The target is the bacterial large ribosomal subunit protein uL22.

Target sequence: MEAKAIAKGLRLSPIRARLVADMIRGKSVQEALTILNNVNNKSARLTKKVLDSAIANAVNNNGADAATLYVKEARVDAGPVMKRHFFDSRSHIGHRDHRTSHIVIVVATKN

Starting binder: PSEEEEEREFRQSPLGKMILRTLDMVNRAGEAGKDIALYRMLLSLLIALVNEDSRLTGEAEGADDDDDADDNVPIEAQ

Co-folded model of the target and the binder:
């Protein structure tokens, strides 16, 4: 069984966000939460929110046991295509906020 | 500065190289499964290095005006 959570449109350093994702990939959700709680940056804080949502989905909606969950996938998607689609008049005045970075977390049960 | 330029500067910096190398060692120690003490030591080192990088680059919590906006981004669960 798998559960996924995505946060879209985040302003993050891609290399630092991917570092955090790499640190938790393949870990049990307990170990991943421990890692995220000890990393003191914005990327870890936001990644933890996404992981918490994926765990809650697995546990509350799918009946999974949190002790059996692991981080099957953790990635940061930069959206070059989405950058082109967000040049329109809805942009904030003069700012560089057209980036869309997504944090994607997939948790799954080990057999 | 472009995100590609930031990545290059990180990978070339001494701290960036230490972080990437330590990350690889943590992953290898975890795969071996036999040396939990080595894994925990390397993981603690990795976390300390990443926190130092965050302090030096301004990525620490509360360093950016955009923090509140990102905290309010909805999380889509599937």
């Amino acid at each position: 069984m798998e559960a996924k959570a995505i946060a879209k449109g985040l302003r993050l350093s891609p290399i630092r966000a991917r570092l955090v994702a790499d640190m938790i990939r393949g870990k049990s959700v307990q170990e991943a939460l421990t890692i995220l709680n000890n990393v003191n940056n914005k990327s870890a804080r936001l990644t933890k929110k996404v992981l918490d949502s994926a765990i809650a989905n697995a546990v509350n909606n799918n009946g999974a046991d949190a002790a059996t969950l692991y981080v099957k996938e953790a990635r940061v998607d930069a959206g070059p295509v989405m950058k082109r689609h967000f040049f329109d008049s809805r942009s904030h005045i003069g700012h560089r906020d057209h980036r869309t970075s997504h944090i994607v977390i997939v948790v799954a049960t080990k057999n | 500065p472009s995100e590609e330029e930031e990545e290059r500067e990180f990978r070339q910096s001494p701290l960036g190289k230490m972080i990437l190398r330590t990350l690889d060692m943590v992953n290898r120690a975890g795969e071996a499964g036999k040396d939990i003490a080595l894994y925990r030591m390397l993981l603690s080192l990795l976390i300390a290095l990443v926190n130092e990088d965050s302090r030096l680059t301004g990525e620490a919590e509360g360093a950016d005006d955009d923090d509140d906006a990102d905290d309010n981004v909805p999380i889509e669960a599937q």

Every structure and binding outcome here is a computer prediction, not a measurement.

## Round 1: Helices 3 and 4

What do Ser54Ala in the binder's helix 3, and Asp70Asn and Asp71Glu in helix 4, do to the starting design?

Prediction: The variant is predicted to bind better and becomes the current lead. Ala54 rests against target Asn41, where serine made a hydrogen bond. Neutral Asn70 gives up a salt bridge to target Lys42 but keeps its hydrogen bond to the backbone of target Arg11. The longer Glu71 still pairs with target Arg45 and Lys49. These contacts don't clearly explain the gain.

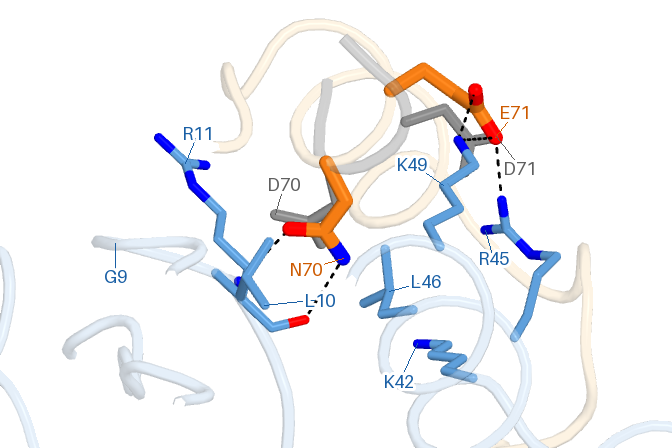
Asp70Asn and Asp71Glu, with old side chains gray, new ones orange, and target residues including Arg11, Lys42, Arg45 and Lys49 blue. Only one of the repeated predictions is pictured each time, with dashes for its possible hydrogen bonds; the text goes by what most predictions agree on, which may be fewer bonds.

## Round 2: Helix, loop and strand

How does the current lead respond to Ala32Ser in helix 2, Glu61Ala in the loop after helix 3, and Ala77Val in the terminal strand?

Prediction: The trio is predicted to be helpful and is carried forward. Val77 reaches target Ser53 as well as Asn57, and its branched side chain suits a strand, which may contribute. Ala61 sheds a salt bridge to target Arg45, while position 32 has no lasting contact either way.

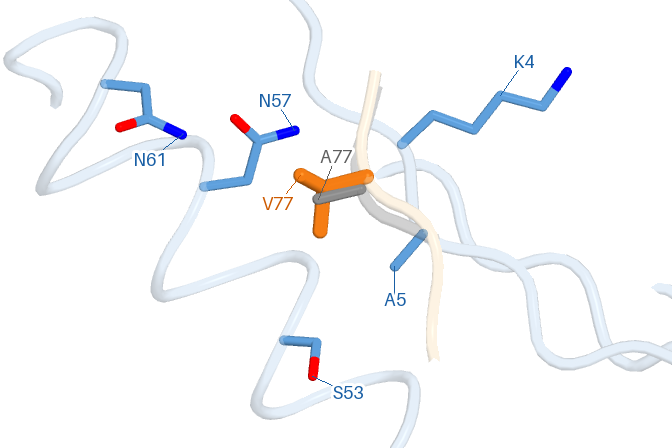
Ala77Val beside target Ser53 and Asn57.

## Round 3: Helices 1 and 2

What happens with Glu3Pro in helix 1 and Asn27Leu in helix 2?

Prediction: This design outperforms the current lead in silico and replaces it. Pro3 stays against target Pro14, trading a salt bridge with target Arg18 for packing against Arg99. Leu27 leans on target Asp22, which asparagine only grazed. Proline often suits the start of a helix and leucine its middle, so either could be helping.

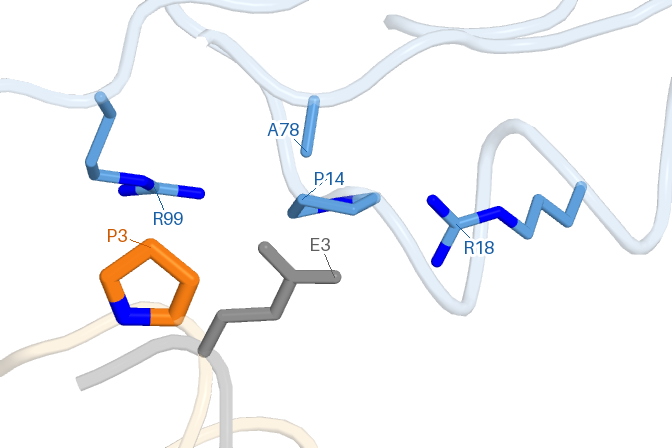
Glu3Pro with target Pro14, Arg18 and Arg99.

## Round 4: Toward the tail

Do Glu71Tyr in helix 4 and Pro74Ile in the following loop make a difference?

Prediction: The pair scores below the current lead and is dropped. Tyr71 lies against target Leu10 instead of pairing with Arg45 and Lys49. Ile74, with the backbone NH that proline lacks, gains a backbone hydrogen bond to target Ile6 and touches Lys8. Elsewhere, binder Arg40 loses its salt bridge to target Glu31. The mixed changes leave the cause unclear.

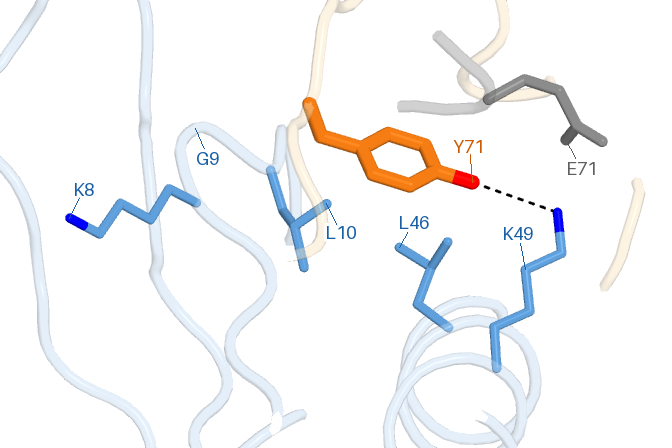
Glu71Tyr near target Leu10 and Lys49, with the old binder laid onto the new pose.

## Round 5: Two asparagines

What follows from Asn51Ile in helix 3 and Asn70Glu in helix 4?

Prediction: The variant is predicted to bind far worse, so the current lead stays. Binder Asn51 hydrogen-bonds to the target backbone at Asn38 and Asn40, which isoleucine's side chain cannot do. The pose shifts, leaving Ile51 against target Arg16 and Glu70 without a stable partner. Losing either amide's hold on the target backbone could be responsible.

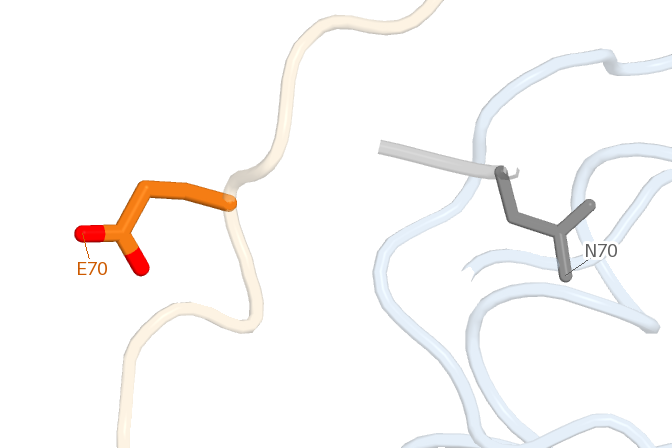
Asn70Glu, with the old binder laid onto the new pose and no target residue close enough to draw.

## Round 6: Along helix 3

How do Arg40Lys, Asn51His and Ala54Gln fare together?

Prediction: They underperform in silico and are not kept. Lys40 fails to maintain arginine's salt bridge with target Glu31. His51 bonds to the target backbone at Val39 rather than Asn38 and Asn40, while Gln54 still touches target Asn41. Similar charge or polarity may not be enough when the geometry changes.

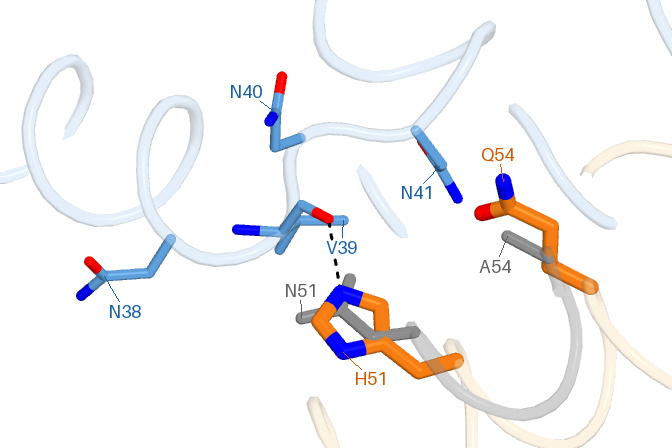
Asn51His and Ala54Gln alongside target Asn38, Val39, Asn40 and Asn41.

## Round 7: Across the chain

What about Phe10Val in helix 1, Glu59His in the loop after helix 3, and Gln78Glu in the strand?

Prediction: The set is predicted to be harmful and is discarded. Binder Phe10 spans target Ile15, Arg16 and Leu19, but the smaller valine reaches only Ile15. His59 loses the salt bridge to target Lys42 and hydrogen-bonds to Arg16, while Glu78 adds a salt bridge to target Lys4. The lost aromatic packing may outweigh those additions.

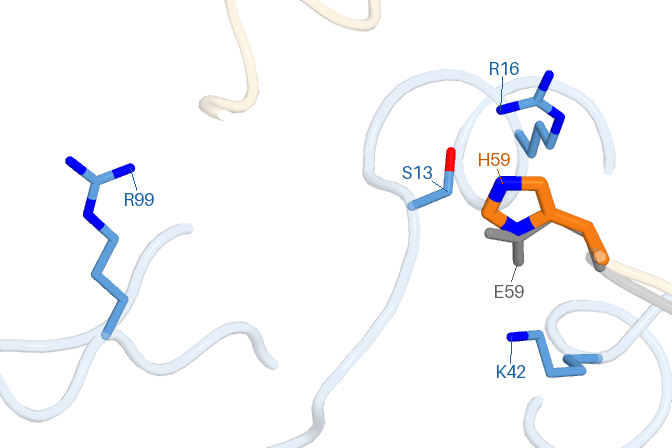
Glu59His with target Arg16 and Lys42.

## Round 8: A valine and two lysines

Where do Ile47Val and Asp53Lys in helix 3, plus Ala61Lys in the next loop, leave the design?

Prediction: It scores far below the current lead, which stands. Val47 preserves the packing against target Asn38 and Val39, but Lys61 loses alanine's contacts with target Asn40 and Arg45. Lys53 breaks the salt bridge to target Arg16 and puts a like charge in its place, making it a plausible culprit.

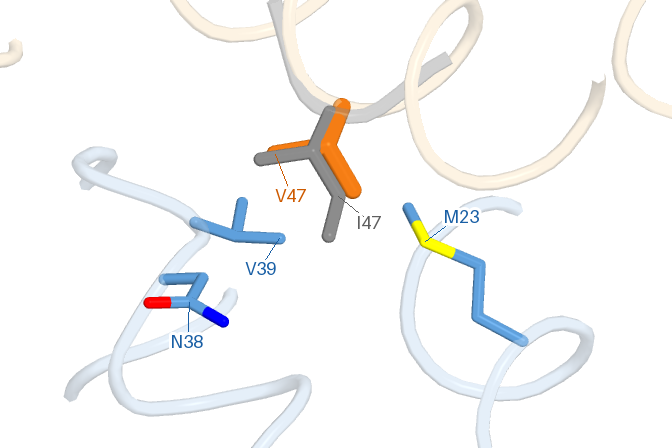
Ile47Val near target Met23, Asn38 and Val39.

## Round 9: Two tyrosines and a leucine

What comes of Glu7Tyr and Arg11Tyr in the binder's helix 1, with the loop substitution Ala60Leu?

Prediction: Predicted binding is worse, and none is retained. Tyr7 touches target Ile15 as glutamate did, Tyr11 finds no regular partner, and Leu60 settles against target Asn40. Meanwhile, binder Leu23 and Leu27 lose contact with target Leu19 and Asp22, respectively, which may cost more than the loop gains.

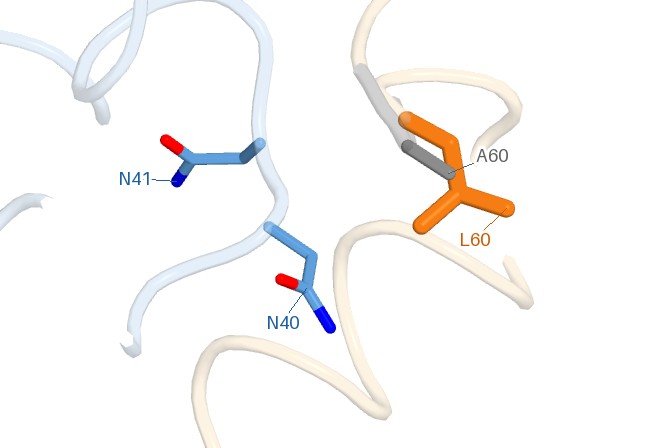
Ala60Leu beside target Asn40 and Asn41.

## Round 10: Three helices

How do Leu27Arg, Tyr39Gln and Ala69Tyr, in helices 2, 3 and 4, play out?

Prediction: The variant underperforms the current lead in silico and is set aside. Arg27 forms a salt bridge with target Asp22 but sits near the target's positive Arg25. Gln39 loses tyrosine's packing against target Lys27. Repulsion and lost packing may outweigh the new hydrogen bond from Tyr69 to the backbone of target Gly9.

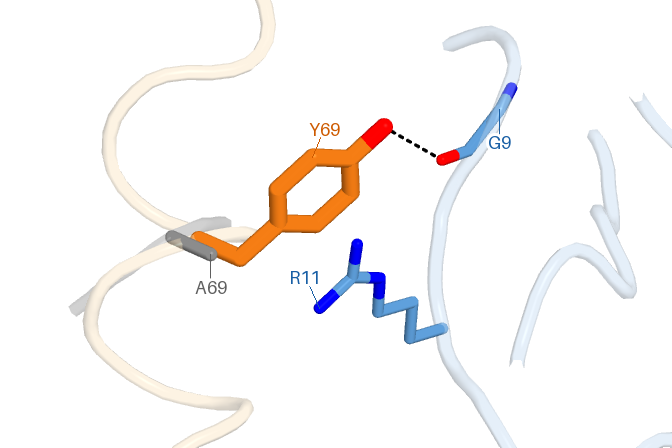
Ala69Tyr with target Gly9 and Arg11.

## Round 11: Shorter side chains

What is the effect of Glu6Asp in helix 1 and Val73Ala in the loop before the strand?

Prediction: The pair is predicted to be harmless, with no real gain, so the current lead remains. Asp6 keeps the salt bridge to target Arg16 and hydrogen-bonds to Ser13, but no longer pairs with target Arg99. Ala73 only brushes target Leu10, suggesting that valine's packing there is dispensable.

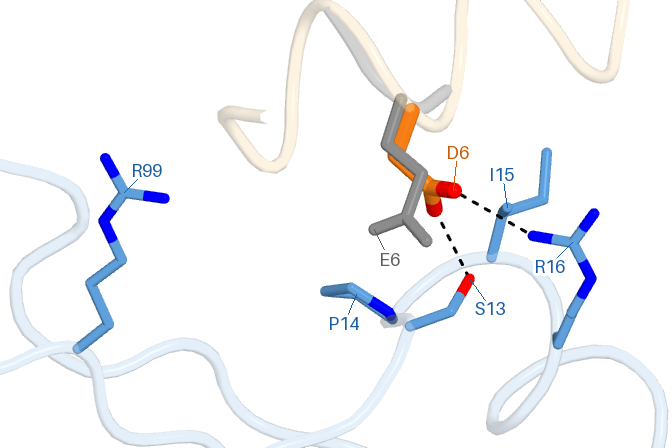
Glu6Asp near target Ser13, Arg16 and Arg99.

## Round 12: Hydrophobic replacements

How does the binder take Glu7Leu in helix 1, Asp53Val in helix 3 and Gln78Trp in the strand?

Prediction: It is predicted to bind far worse, and all three are dropped. Leu7 still meets target Ile15, and Trp78 adds packing against target Ile6. However, uncharged Val53 cannot pair with target Arg16, and binder Phe10 slips off target Arg16 and Leu19. As in round 8, suspicion falls on losing Asp53, though neither round isolates it.

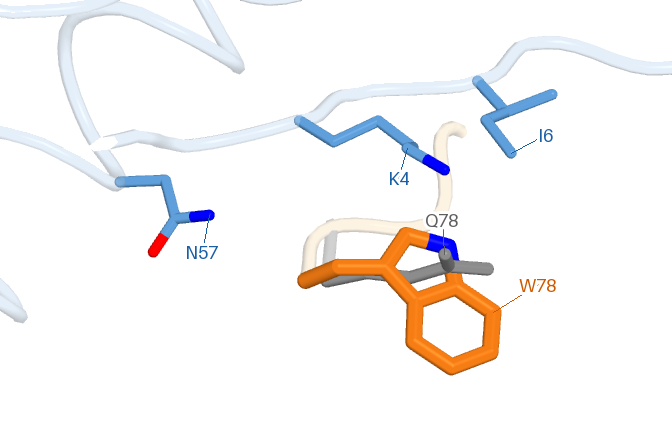
Gln78Trp with target Lys4, Ile6 and Asn57.

## Round 13: Three glutamates

What happens when Glu6Asn, Glu71Gln and Glu76Ile remove charges from helix 1, helix 4 and the strand?

Prediction: The variant scores about level with the current lead and does not replace it. All three positions lose their salt bridges. Asn6 hydrogen-bonds to target Arg16 instead, Gln71 hardly reaches target Lys49, and Ile76 retains the backbone bond to target Ile6. These particular charges appear to contribute little.

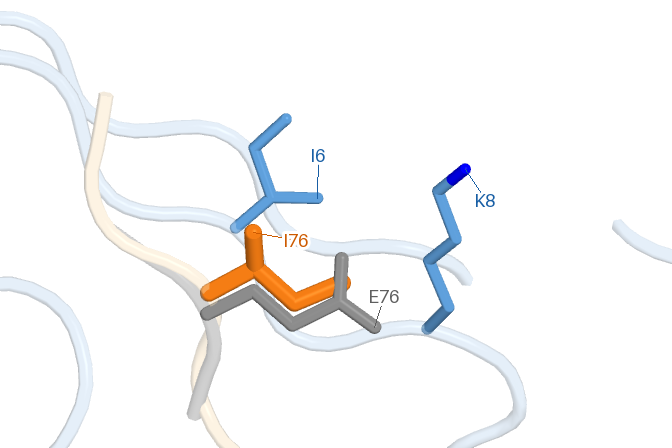
Glu76Ile beside target Ile6 and Lys8.

## Round 14: The loop and helix 4

Do the loop substitutions Glu59Gly and Ala61Lys, with Glu71Ala in helix 4, shift the balance?

Prediction: Predicted binding is about the same, and the current lead holds. Gly59 loses the salt bridge to target Lys42 but keeps their backbone hydrogen bond, which needs no side chain. Lys61 only skims target Asn40 and Arg45, and Ala71 gives up the pairing with target Arg45 and Lys49. Again, some salt bridges look optional.

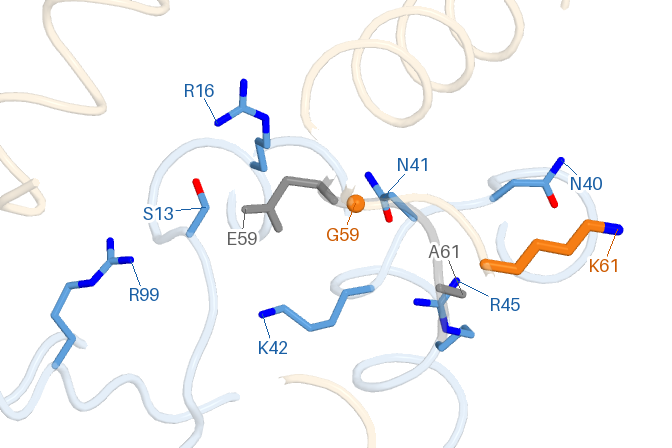
Glu59Gly and Ala61Lys near target Arg16, Asn40, Lys42 and Arg45.

## Round 15: An aspartate and two rings

What do Glu6Asp, Asn51Phe and Ala69Tyr do in helices 1, 3 and 4?

Prediction: The combination scores far below the current lead and is rejected. No reliable bound arrangement emerges, so the new contacts cannot be read. Glu6Asp and Ala69Tyr appeared earlier with milder outcomes, which points tentatively to Phe51, whose bulky ring cannot reproduce asparagine's hydrogen bonds.

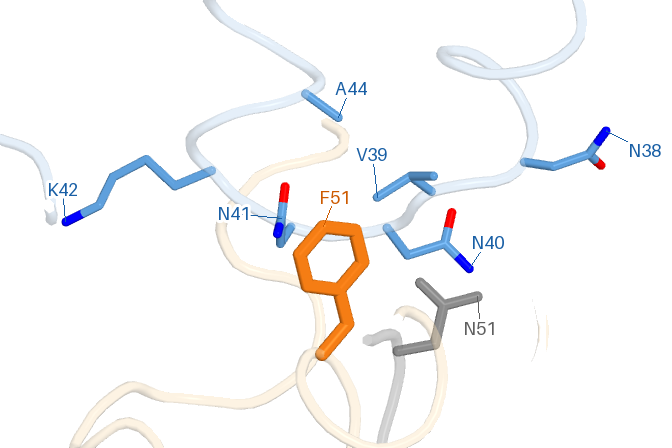
Asn51Phe near target Asn38 and Asn40, with the variant laid onto the earlier design's pose.

## Round 16: Loop positions

How do the loop substitutions Gly58Pro, Ala63Asn and Val73Ala compare with the current lead?

Prediction: They are roughly neutral in silico and are not adopted. Positions 58 and 63 make no lasting target contact before or after, and Ala73 again eases away from target Leu10. Binder Ala60 takes over from Glu59 in touching target Arg16 and bonding to the backbone of target Lys42, suggesting an adaptable loop.

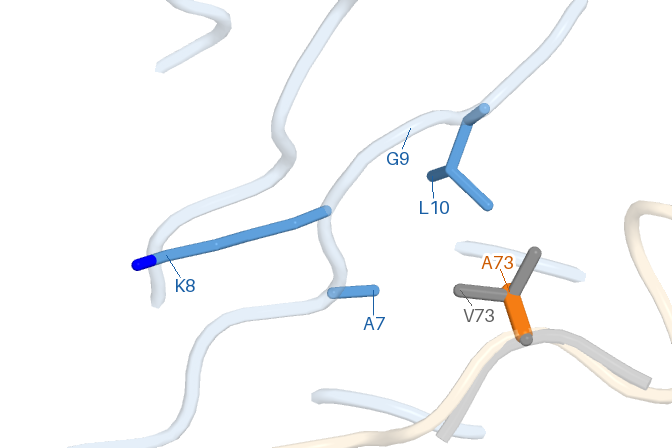
Val73Ala beside target Lys8 and Leu10.

## What uL22 wants from a binder

The best design is the one from round 3, which is predicted to bind far better than the start. It carries Glu3Pro, Asn27Leu, Ala32Ser, Ser54Ala, Glu61Ala, Asp70Asn, Asp71Glu and Ala77Val.

Final binder: PSPEEEEREFRQSPLGKMILRTLDMVLRAGESGKDIALYRMLLSLLIALVNEDARLTGEAAGADDDDDANENVPIEVQ

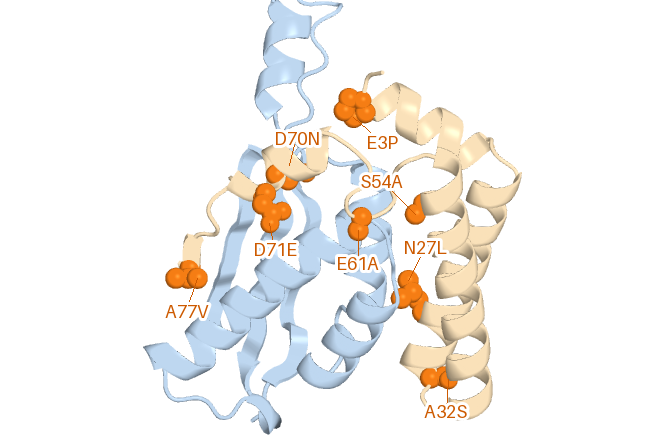
The final complex, with the target pale blue, the binder pale orange, and side chains that differ from the start as orange spheres.

Because the substitutions came in groups, lessons about single positions are inferences. The predictions most clearly favor two polar residues on the binder's helix 3: Asn51, a small amide that bonds to the target backbone, and Asp53, an acid facing target Arg16. Every variant replacing either scores worse, usually far worse.

Around them, the predictions favor nonpolar packing: the ring of binder Phe10 across target Ile15 and Leu19, Leu27 against target Asp22, and Tyr39 against target Lys27. Binder Pro3, Asn70 and Val77 each belong to an improving set, and the terminal strand holds target Lys4 and Ile6 through backbone hydrogen bonds.

The charges at binder positions 6, 59, 71 and 76 look negotiable, as does the valine at 73. What the predictions disfavor is a hydrophobic or bulky residue at 51, a positive or nonpolar one at 53, and giving up the aromatic rings at 10 and 39, even when a new salt bridge forms elsewhere.